The binder covered a surface of mixed character on a MaoC/PaaZ C-terminal domain-containing protein from Fredinandcohnia: the exposed edge of a sheet, and beside it a stretch of helices with both greasy and polar side chains.

The target sequence: MQWSEFEIDQELKPLVKPPIEKVHLVQYAGASGDFNLIHTDEETAKNAGLPGVIAHGMLSVGYIGQLLTNLAGNKGFVSNLNVRFTGMVFPGDVVTCRAKVVAKDEVNRTVVFKISSETPEKQVITGDATITFYHE

The starting design, an 84-residue minibinder: DDDFDALDYNAEGGDGGEFRMRMTREQYKALLKLLDFPDDDDFEAILFGALLHKLSEDDDEDDEEFERKFEKVKRRFKEILKNQ

Predicted starting complex, target first:
């Protein structure tokens, strides 16, 4: 989308991911090098006081990245991203990512989005992101 | 200072992690070029998360070191996909 196509308070189309699978957690562990067994071994997770294995938080940030690159297209780049992790994601959960336009700057050609991710049970990410758009 | 392992928030007894990142145009384009590998949205998201984590580490300001770290992540992921 072009800078001019965003409007303050616009809620963009959500990104709804398929249910997270345990294999995705293992694949993320391998890609990231984060082999903490709370993500891949049910007994370790339960011994640590969790209901079961949980996804890495940065996997959910990967989903936010997909949302933002879709919004930027070939017209801009993600220049700033700030998130806070507010909940856990379990195998079988559907993660929904949302973005709302909260500010625009014509001089710098930026759009600031309030971003979030949620599962049916709770919010798991909140934050903001900035896309800087190229001049046309 | 391991604040970029975000799931430590709930599993390692932490208060909740934050992740903060700024990218230049050139860094963003380099990231997207590396993401052109997976032809699957789930694999893309996995690689995206792993690369963003590596990008946020402040001790790799050198462009060559940055590229080397990203190539390492991409190579590991290719190996995982081969062994499925």
């Amino acid at each position: 989308m072009q800078w001019s196509e965003f409007e303050i308070d616009q809620e963009l189309k959500p990104l709804v991911k398929p249910p997270i699978e345990k294999v995705h957690l293992v694949q993320y562990a391998g890609a990231s090098g984060d082999f903490n067994l709370i993500h891949t071994d049910e007994e370790t997770a339960k011994n640590a006081g969790l209901p079961g294995v949980i996804a890495h938080g940065m996997l959910s940030v990967g989903y936010i990245g997909q949302l933002l690159t879709n919004l930027a297209g070939n017209k801009g780049f993600v220049s700033n991203l700030n998130v806070r992790f507010t909940g856990m994601v379990f195998p079988g959960d559907v993660v929904t990512c949302r973005a709302k336009v909260v500010a625009k700057d014509e001089v710098n050609r930026t759009v600031v989005f309030k971003i979030s991710s949620e599962t049916p049970e709770k919010q798991v990410i909140t934050g903001d992101a900035t896309i800087t758009f190229y001049h046309e | 200072d391991d604040d970029f392992d975000a799931l430590d928030y709930n599993a390692e007894g932490g208060d909740g992690g934050e992740f903060r990142m700024r990218m230049t145009r050139e860094q963003y384009k380099a990231l997207l070029k590396l993401l052109d590998f997976p032809d699957d949205d789930d694999f893309e998201a996995i690689l995206f998360g792993a690369l963003l984590h590596k990008l946020s580490e402040d001790d790799d300001e050198d462009d060559e070191e940055f590229e080397r770290k990203f190539e390492k992540v991409k190579r590991r992921f290719k190996e995982i996909l081969k062994n499925q």

The binder's strand paired with the target's strand from Ser79 to Phe85, its second helix sat by target Phe77, and its third and fourth lay across the target's helices. Every structure and binding outcome here was computed, and nothing was measured. Each trial mutated the best binder so far, called the template.

The first trial, R25P, probably left binding just as tight. In the binder's second helix, Arg25 had rested against target Phe77 and Tyr134. Proline kept only Phe77, suggesting that the longer reach was dispensable. The template stayed.

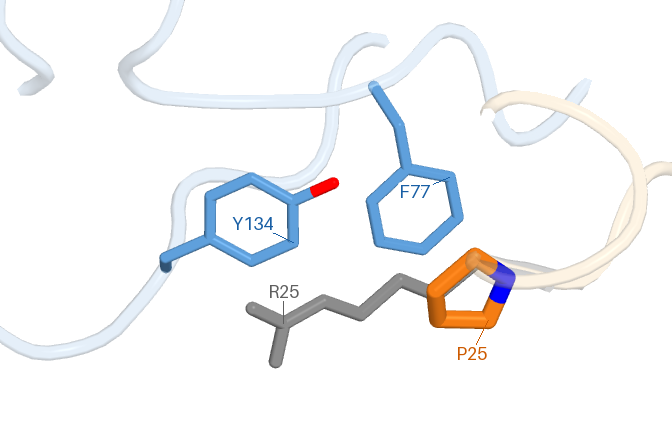
R25P beside target Phe77 and Tyr134, with the old side chain gray, the new one orange and target residues blue. Here and below, any dashes link polar atoms that lie close in one sampled model; the description keeps to bonds found in a majority of the models.

Put simply, D3L, E12Q and H53Y were predicted to leave the binder sticking as before. Leu3 made no lasting contact and Gln12 only grazed the target. In the third helix, Tyr53 kept histidine's contact with target Met58 and added Ser32 and Asp34, but the larger ring brought no evident benefit.

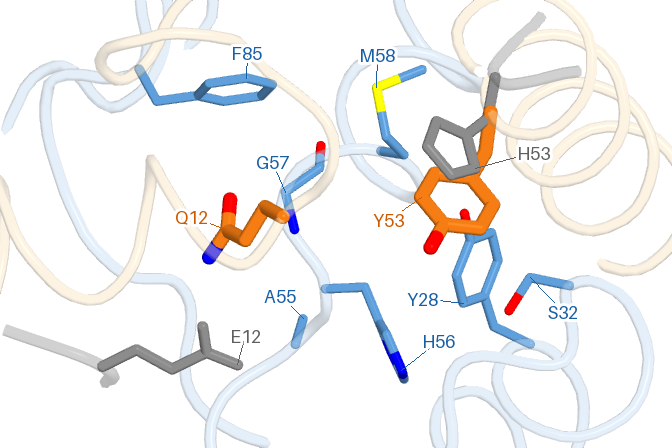
E12Q and H53Y near target Ser32, Gly57, Met58 and Phe85, with the old binder laid onto the new pose.

A6I, A11F and F48N together also tied with the template in predicted binding. Binder Phe48 had covered target Gly65, Gln66 and Thr69, whereas asparagine touched Gly65 and hydrogen-bonded to its backbone. Ile6 and Phe11 reached target Met88 and Phe85, respectively, so gains may have offset losses.

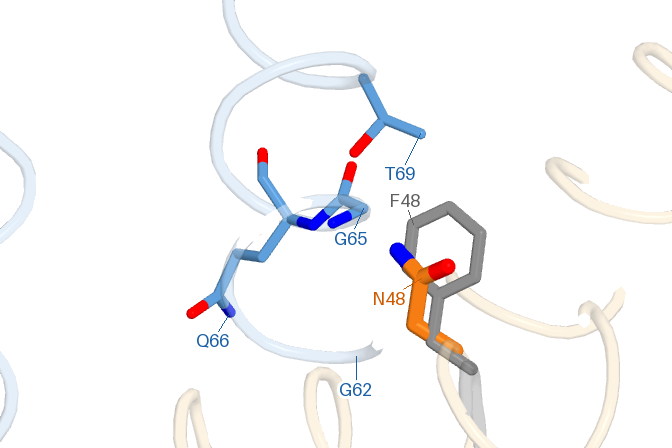
F48N beside target Gly65, Gln66 and Thr69.

With F48L, A50M and L52A, binding was expected to fall sharply. All three lay in the third helix. Leu48 traded target Thr69 for Gly62, and Ala52 remained marginal. Binder Ala50 had nestled against target Tyr28, Ala31 and Ser32, but methionine lost Tyr28. It may have been too bulky, though no mutation was tested alone.

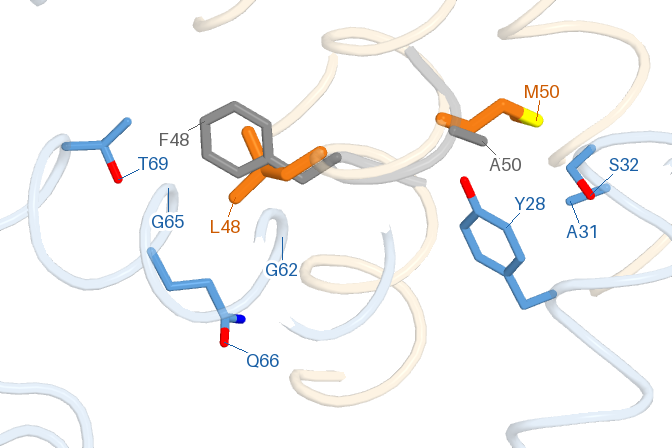
F48L and A50M among target Tyr28, Ala31, Ser32, Gly62 and Thr69.

All told, the Y9S, D42E and F77L variant bound no differently in the model. Binder Glu42 kept aspartate's contact with target His24, adding a salt bridge to Lys17 and a hydrogen bond to Tyr63. Ser9 gave up target Phe85, perhaps cancelling that gain, while binder Leu77 still touched target Ala31. The starting design remained the template.

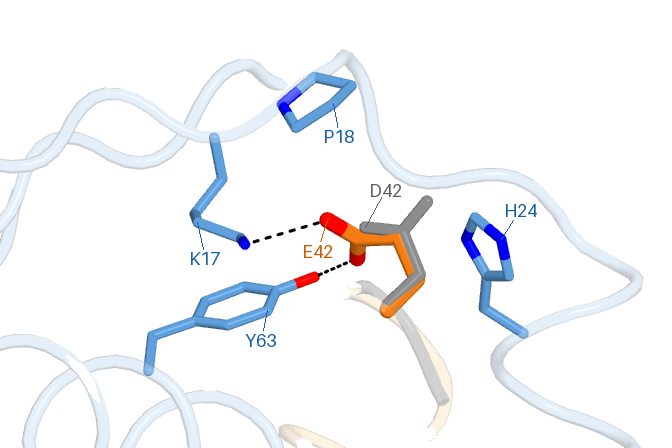
D42E with target Lys17, His24 and Tyr63.

G17S, M21L and F43H probably tightened binding. Ser17 and Leu21 preserved the binder strand's backbone hydrogen bonds to target Phe85 and Leu81, although Leu21 lost methionine's packing. His43 only brushed target Gln27, where phenylalanine had packed, and binder Gln84 gained a hydrogen bond to that residue. A more polar neighbor may have suited Gln27, but the credit could not be assigned. All three mutations entered the template.

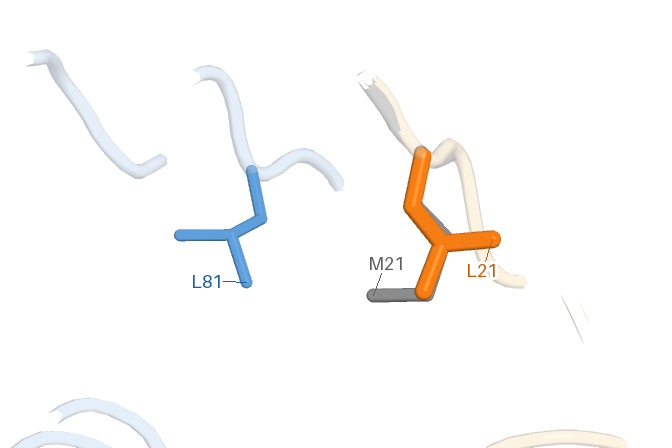
M21L beside target Leu81.

E12L, D15N and A45L were predicted to make the binder stick less tightly, and were dropped. Leu12 and Asn15 made only glancing contacts. Binder Ala45 had fitted against target Tyr63 and Gln66, and leucine extended to Lys17 as well. Lys17's salt bridge shifted from binder Asp42 to Asp41, which lost its backbone hydrogen bond to target Gln66. Leucine may have crowded this polar cluster.

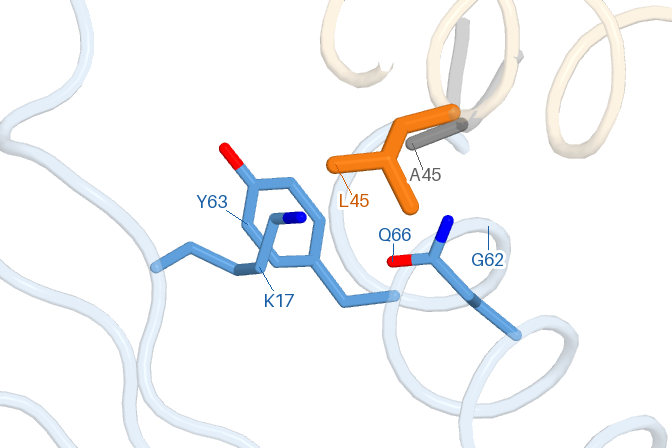
A45L among target Lys17, Tyr63 and Gln66.

Against the template, the Y28K, R76Y and F77L variant was predicted to bind far more weakly. It could not be placed reliably on the target, so its contacts were unknown. Binder Tyr28 had lain against target Thr69, Phe77 and Val78, and Arg76 and Phe77 of the binder's fourth helix against the target's Gly30 region. Putting a charge on Tyr28's largely greasy seat was a plausible cause, though not an isolated one.

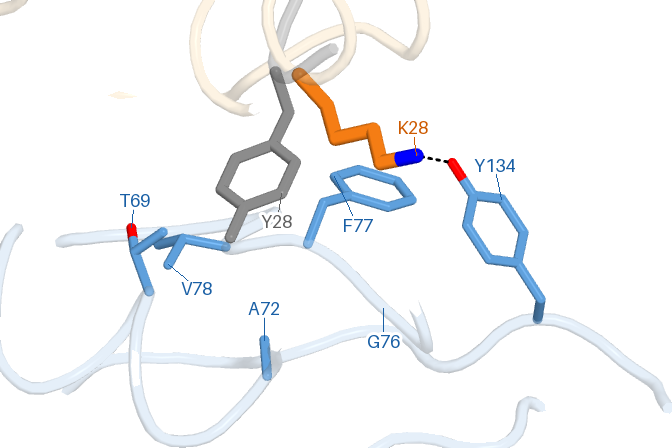
Y28K with target Thr69, Phe77 and Val78.

After A11R, G14S and R25M, binding was expected to stay level. Arg11 lost alanine's contact with target Phe85, and Ser14 merely skimmed the surface. Met25 touched target Phe77 and Tyr134 just as arginine had, suggesting that this position did not need a charge.

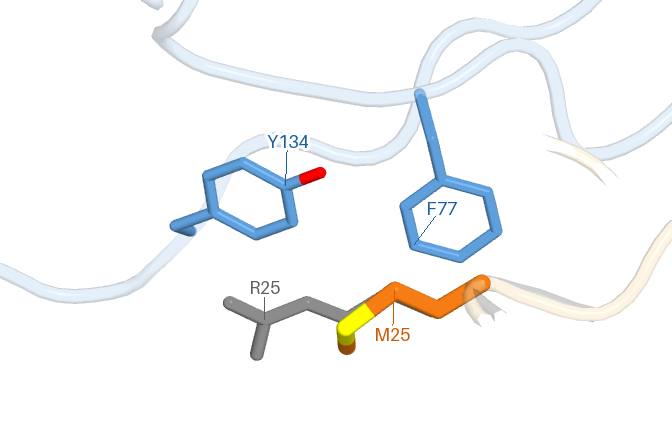
R25M against target Phe77 and Tyr134.

The D15N, M23R and R25K variant bound much more weakly in the model. Asn15 had no lasting contact, and Lys25 kept arginine's partners. On the binder strand, Arg23 retained the backbone bond to target Ser79 but lost methionine's packing on Val78. Binder Tyr28 and Phe48 also stopped packing on target Thr69, though Tyr28 hydrogen-bonded to it instead. A charge at position 23 may have unsettled this nonpolar corner.

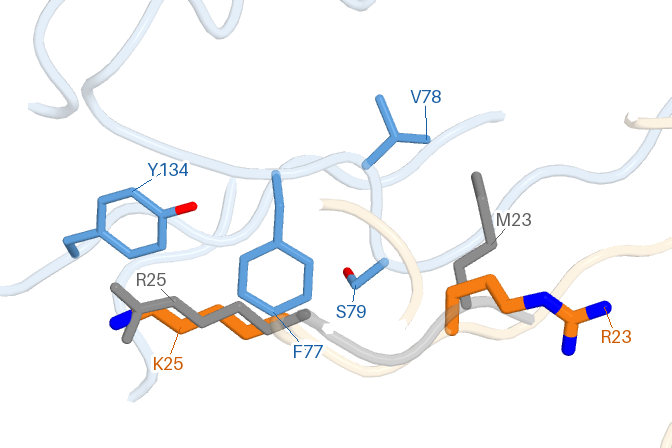
M23R and R25K near target Phe77, Val78, Ser79 and Tyr134.

Y9E, H53I and R76T probably left binding unchanged. Glu9 lost tyrosine's contact with target Asn36, Ile53 took over histidine's place on target Met58, and the shorter Thr76 scarcely reached target Gly30. None of the original side chains appeared essential.

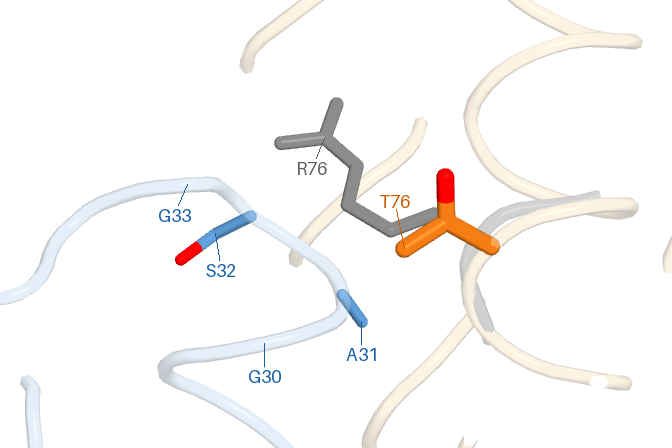
R76T near target Gly30, Ala31 and Ser32.

S17G, M23L and H53N were likewise predicted to leave the binder sticking as before. Gly17 and Leu23 held their backbone bonds to target Phe85 and Ser79, and Asn53 still met target Met58. Leucine, like arginine, lost target Val78, which pointed to charge rather than that lost contact as the earlier problem at position 23.

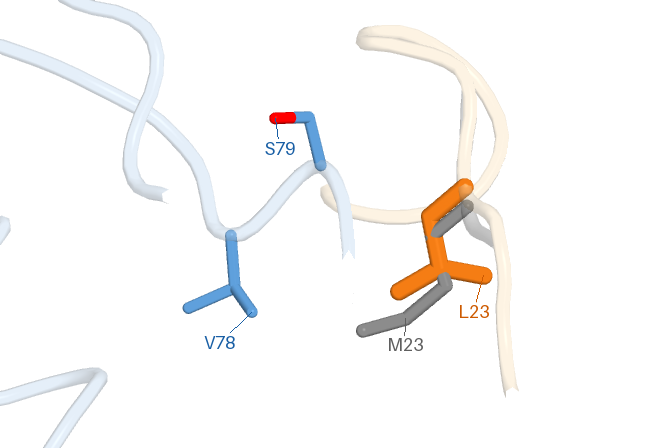
M23L beside target Val78 and Ser79.

E12Q on its own matched the template's predicted binding. Neither glutamate nor glutamine at this first-helix position made lasting contact with the target, so the charge seemed to matter little. The template still carried only G17S, M21L and F43H.

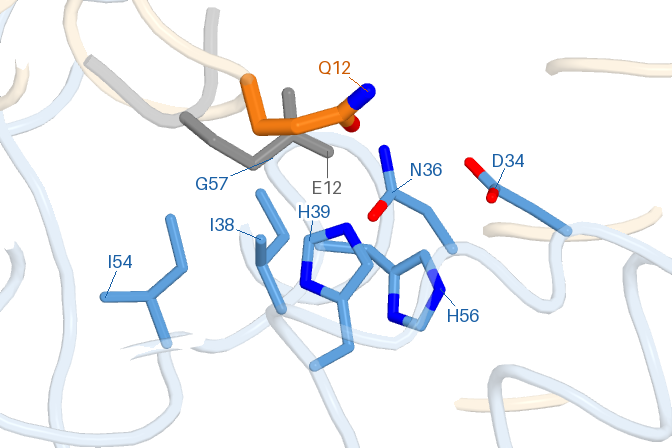
E12Q near target Asp34, Asn36 and Ile38.

With E12S, F19I and M23K, binding was expected to drop steeply. Ser12 hardly met the target. On the binder strand, Phe19 had filled a hydrophobic patch of target Met58, Val61, Leu81, Val83 and Phe85, and the smaller isoleucine missed Val61 and Leu81. Lys23 echoed arginine, with packing lost on target Val78 and, through binder Tyr28 and Phe48, on Thr69. Either strand mutation could have been responsible.

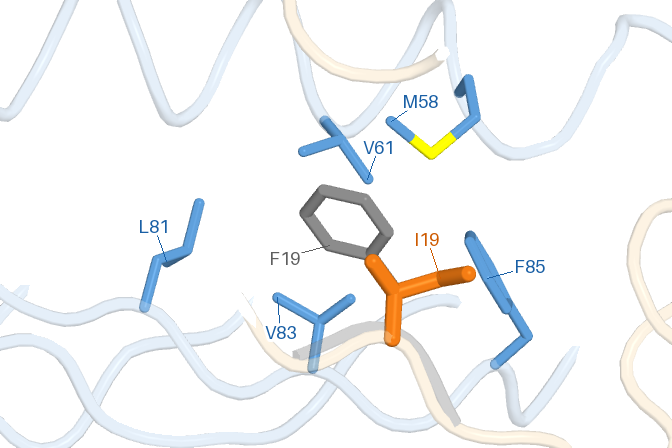
F19I among target Met58, Val61, Leu81, Val83 and Phe85.

All told, the Q84F variant bound more strongly in the model. At the binder's C-terminus, glutamine had hydrogen-bonded to target Gln27. Phenylalanine held Gln27 through its backbone and packed against target Val26, while binder Leu81 settled onto Gln27. Covering the nonpolar valine likely supplied the gain. This mutation joined the template.

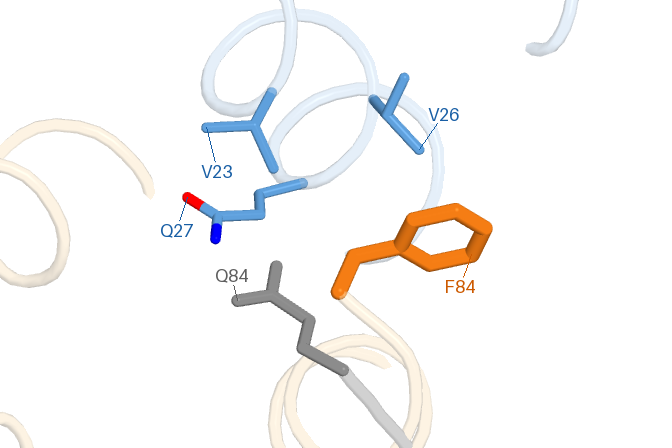
Q84F with target Val23, Val26 and Gln27.

N10Q, R20K and F77L probably loosened binding. Gln10 stayed clear of the target, and Lys20 lost arginine's hydrogen bond to target Asn82. Binder Leu77 kept target Ala31 but no longer reached Gln27, and binder Phe84 lost its backbone bond to Gln27 too. Both polar and packing losses may have contributed, and the template stayed.

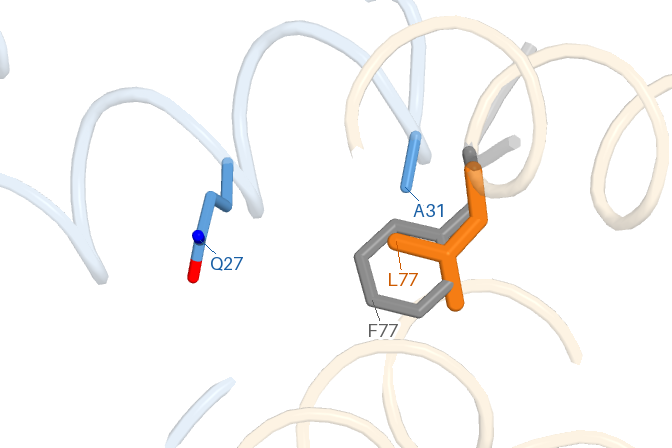
F77L beside target Gln27 and Ala31.

Put simply, G49D was predicted to make the binder stick far less tightly. Gly49 had let the third helix lie close over target Tyr28, Met58 and Gly62. Aspartate hydrogen-bonded to target Tyr28 but pressed a charge against Met58, Leu59 and Gly62, and binder Asp41 and Glu44 lost their hydrogen bonds to target Gln66. The new bond apparently could not pay for the buried charge and added bulk.

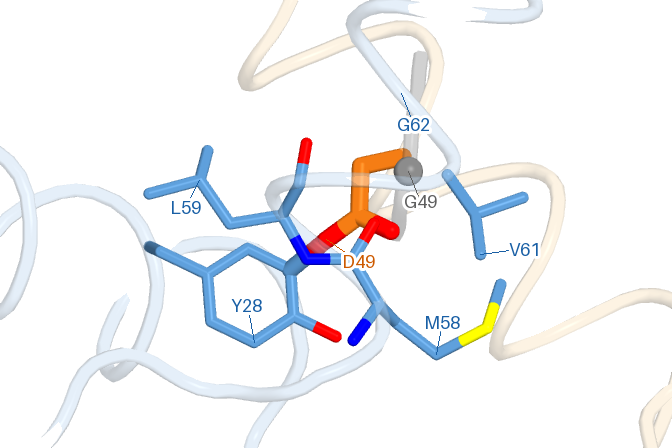
G49D among target Tyr28, Met58, Leu59 and Gly62.

Against the template, the F4L, H53Y and F77L variant was predicted to bind more weakly. Leu4 made no lasting contact and Tyr53 kept target Met58. Again, binder Leu77 lost target Gln27, as did the backbone of binder Phe84. F77L had been tolerated in the starting design, where phenylalanine did not pack on Gln27, so the ring may have mattered only once that contact formed.

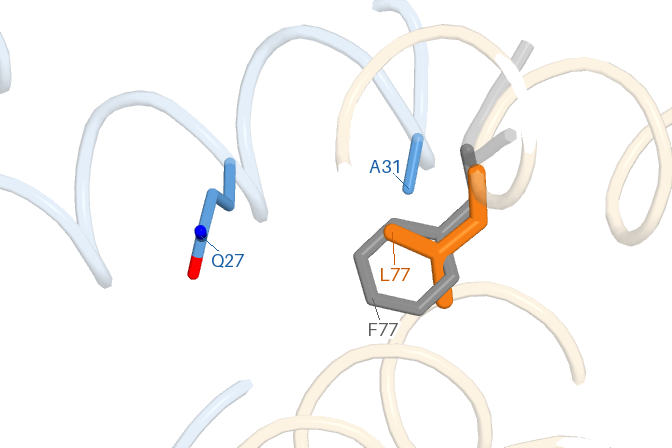
F77L near target Gln27 and Ala31.

The best design overall carried G17S, M21L, F43H and Q84F. It had a confidently modelled interface and was predicted to bind far better than the start.

Its sequence: DDDFDALDYNAEGGDGSEFRLRMTREQYKALLKLLDFPDDDDHEAILFGALLHKLSEDDDEDDEEFERKFEKVKRRFKEILKNF

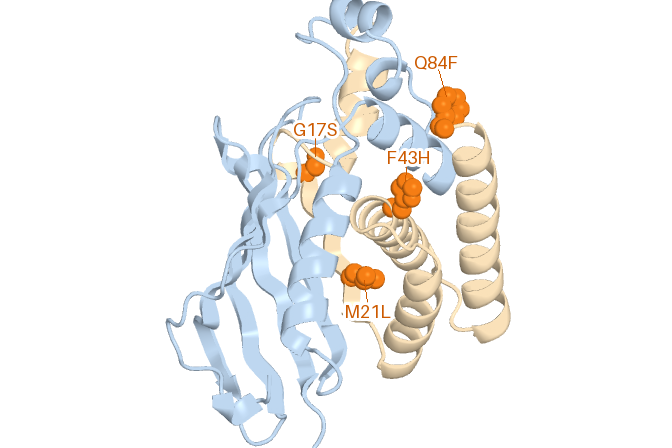
The final complex, with the target pale blue, the binder pale orange and side chains that differ from the start as orange spheres.

For this target, the predictions favored a binder strand paired backbone to backbone with target Ser79 through Phe85. They favored a large aromatic at binder position 19 for the patch around target Val83, an uncharged, greasy residue at 23, and tyrosine at 28 against target Thr69, Phe77 and Val78. On the third helix, glycine at 49 and alanines at 45 and 50 suited the close fit, with acidic residues at 41, 42 and 44 by target Lys17 and Gln66. Phenylalanines at binder positions 77 and 84 covered target Ala31, Gln27 and Val26, and His43 hydrogen-bonded to Gln27 in the final model. Positions 25 and 53 accepted varied side chains.

The changes to avoid were a charge at binder positions 23, 28 or 49, extra bulk on the third helix's close-fitting face, and smaller replacements for the rings at 19 and 77. Only the benefit of Q84F and the cost of G49D were predicted from single mutations; the other gains and losses came from mutations made together.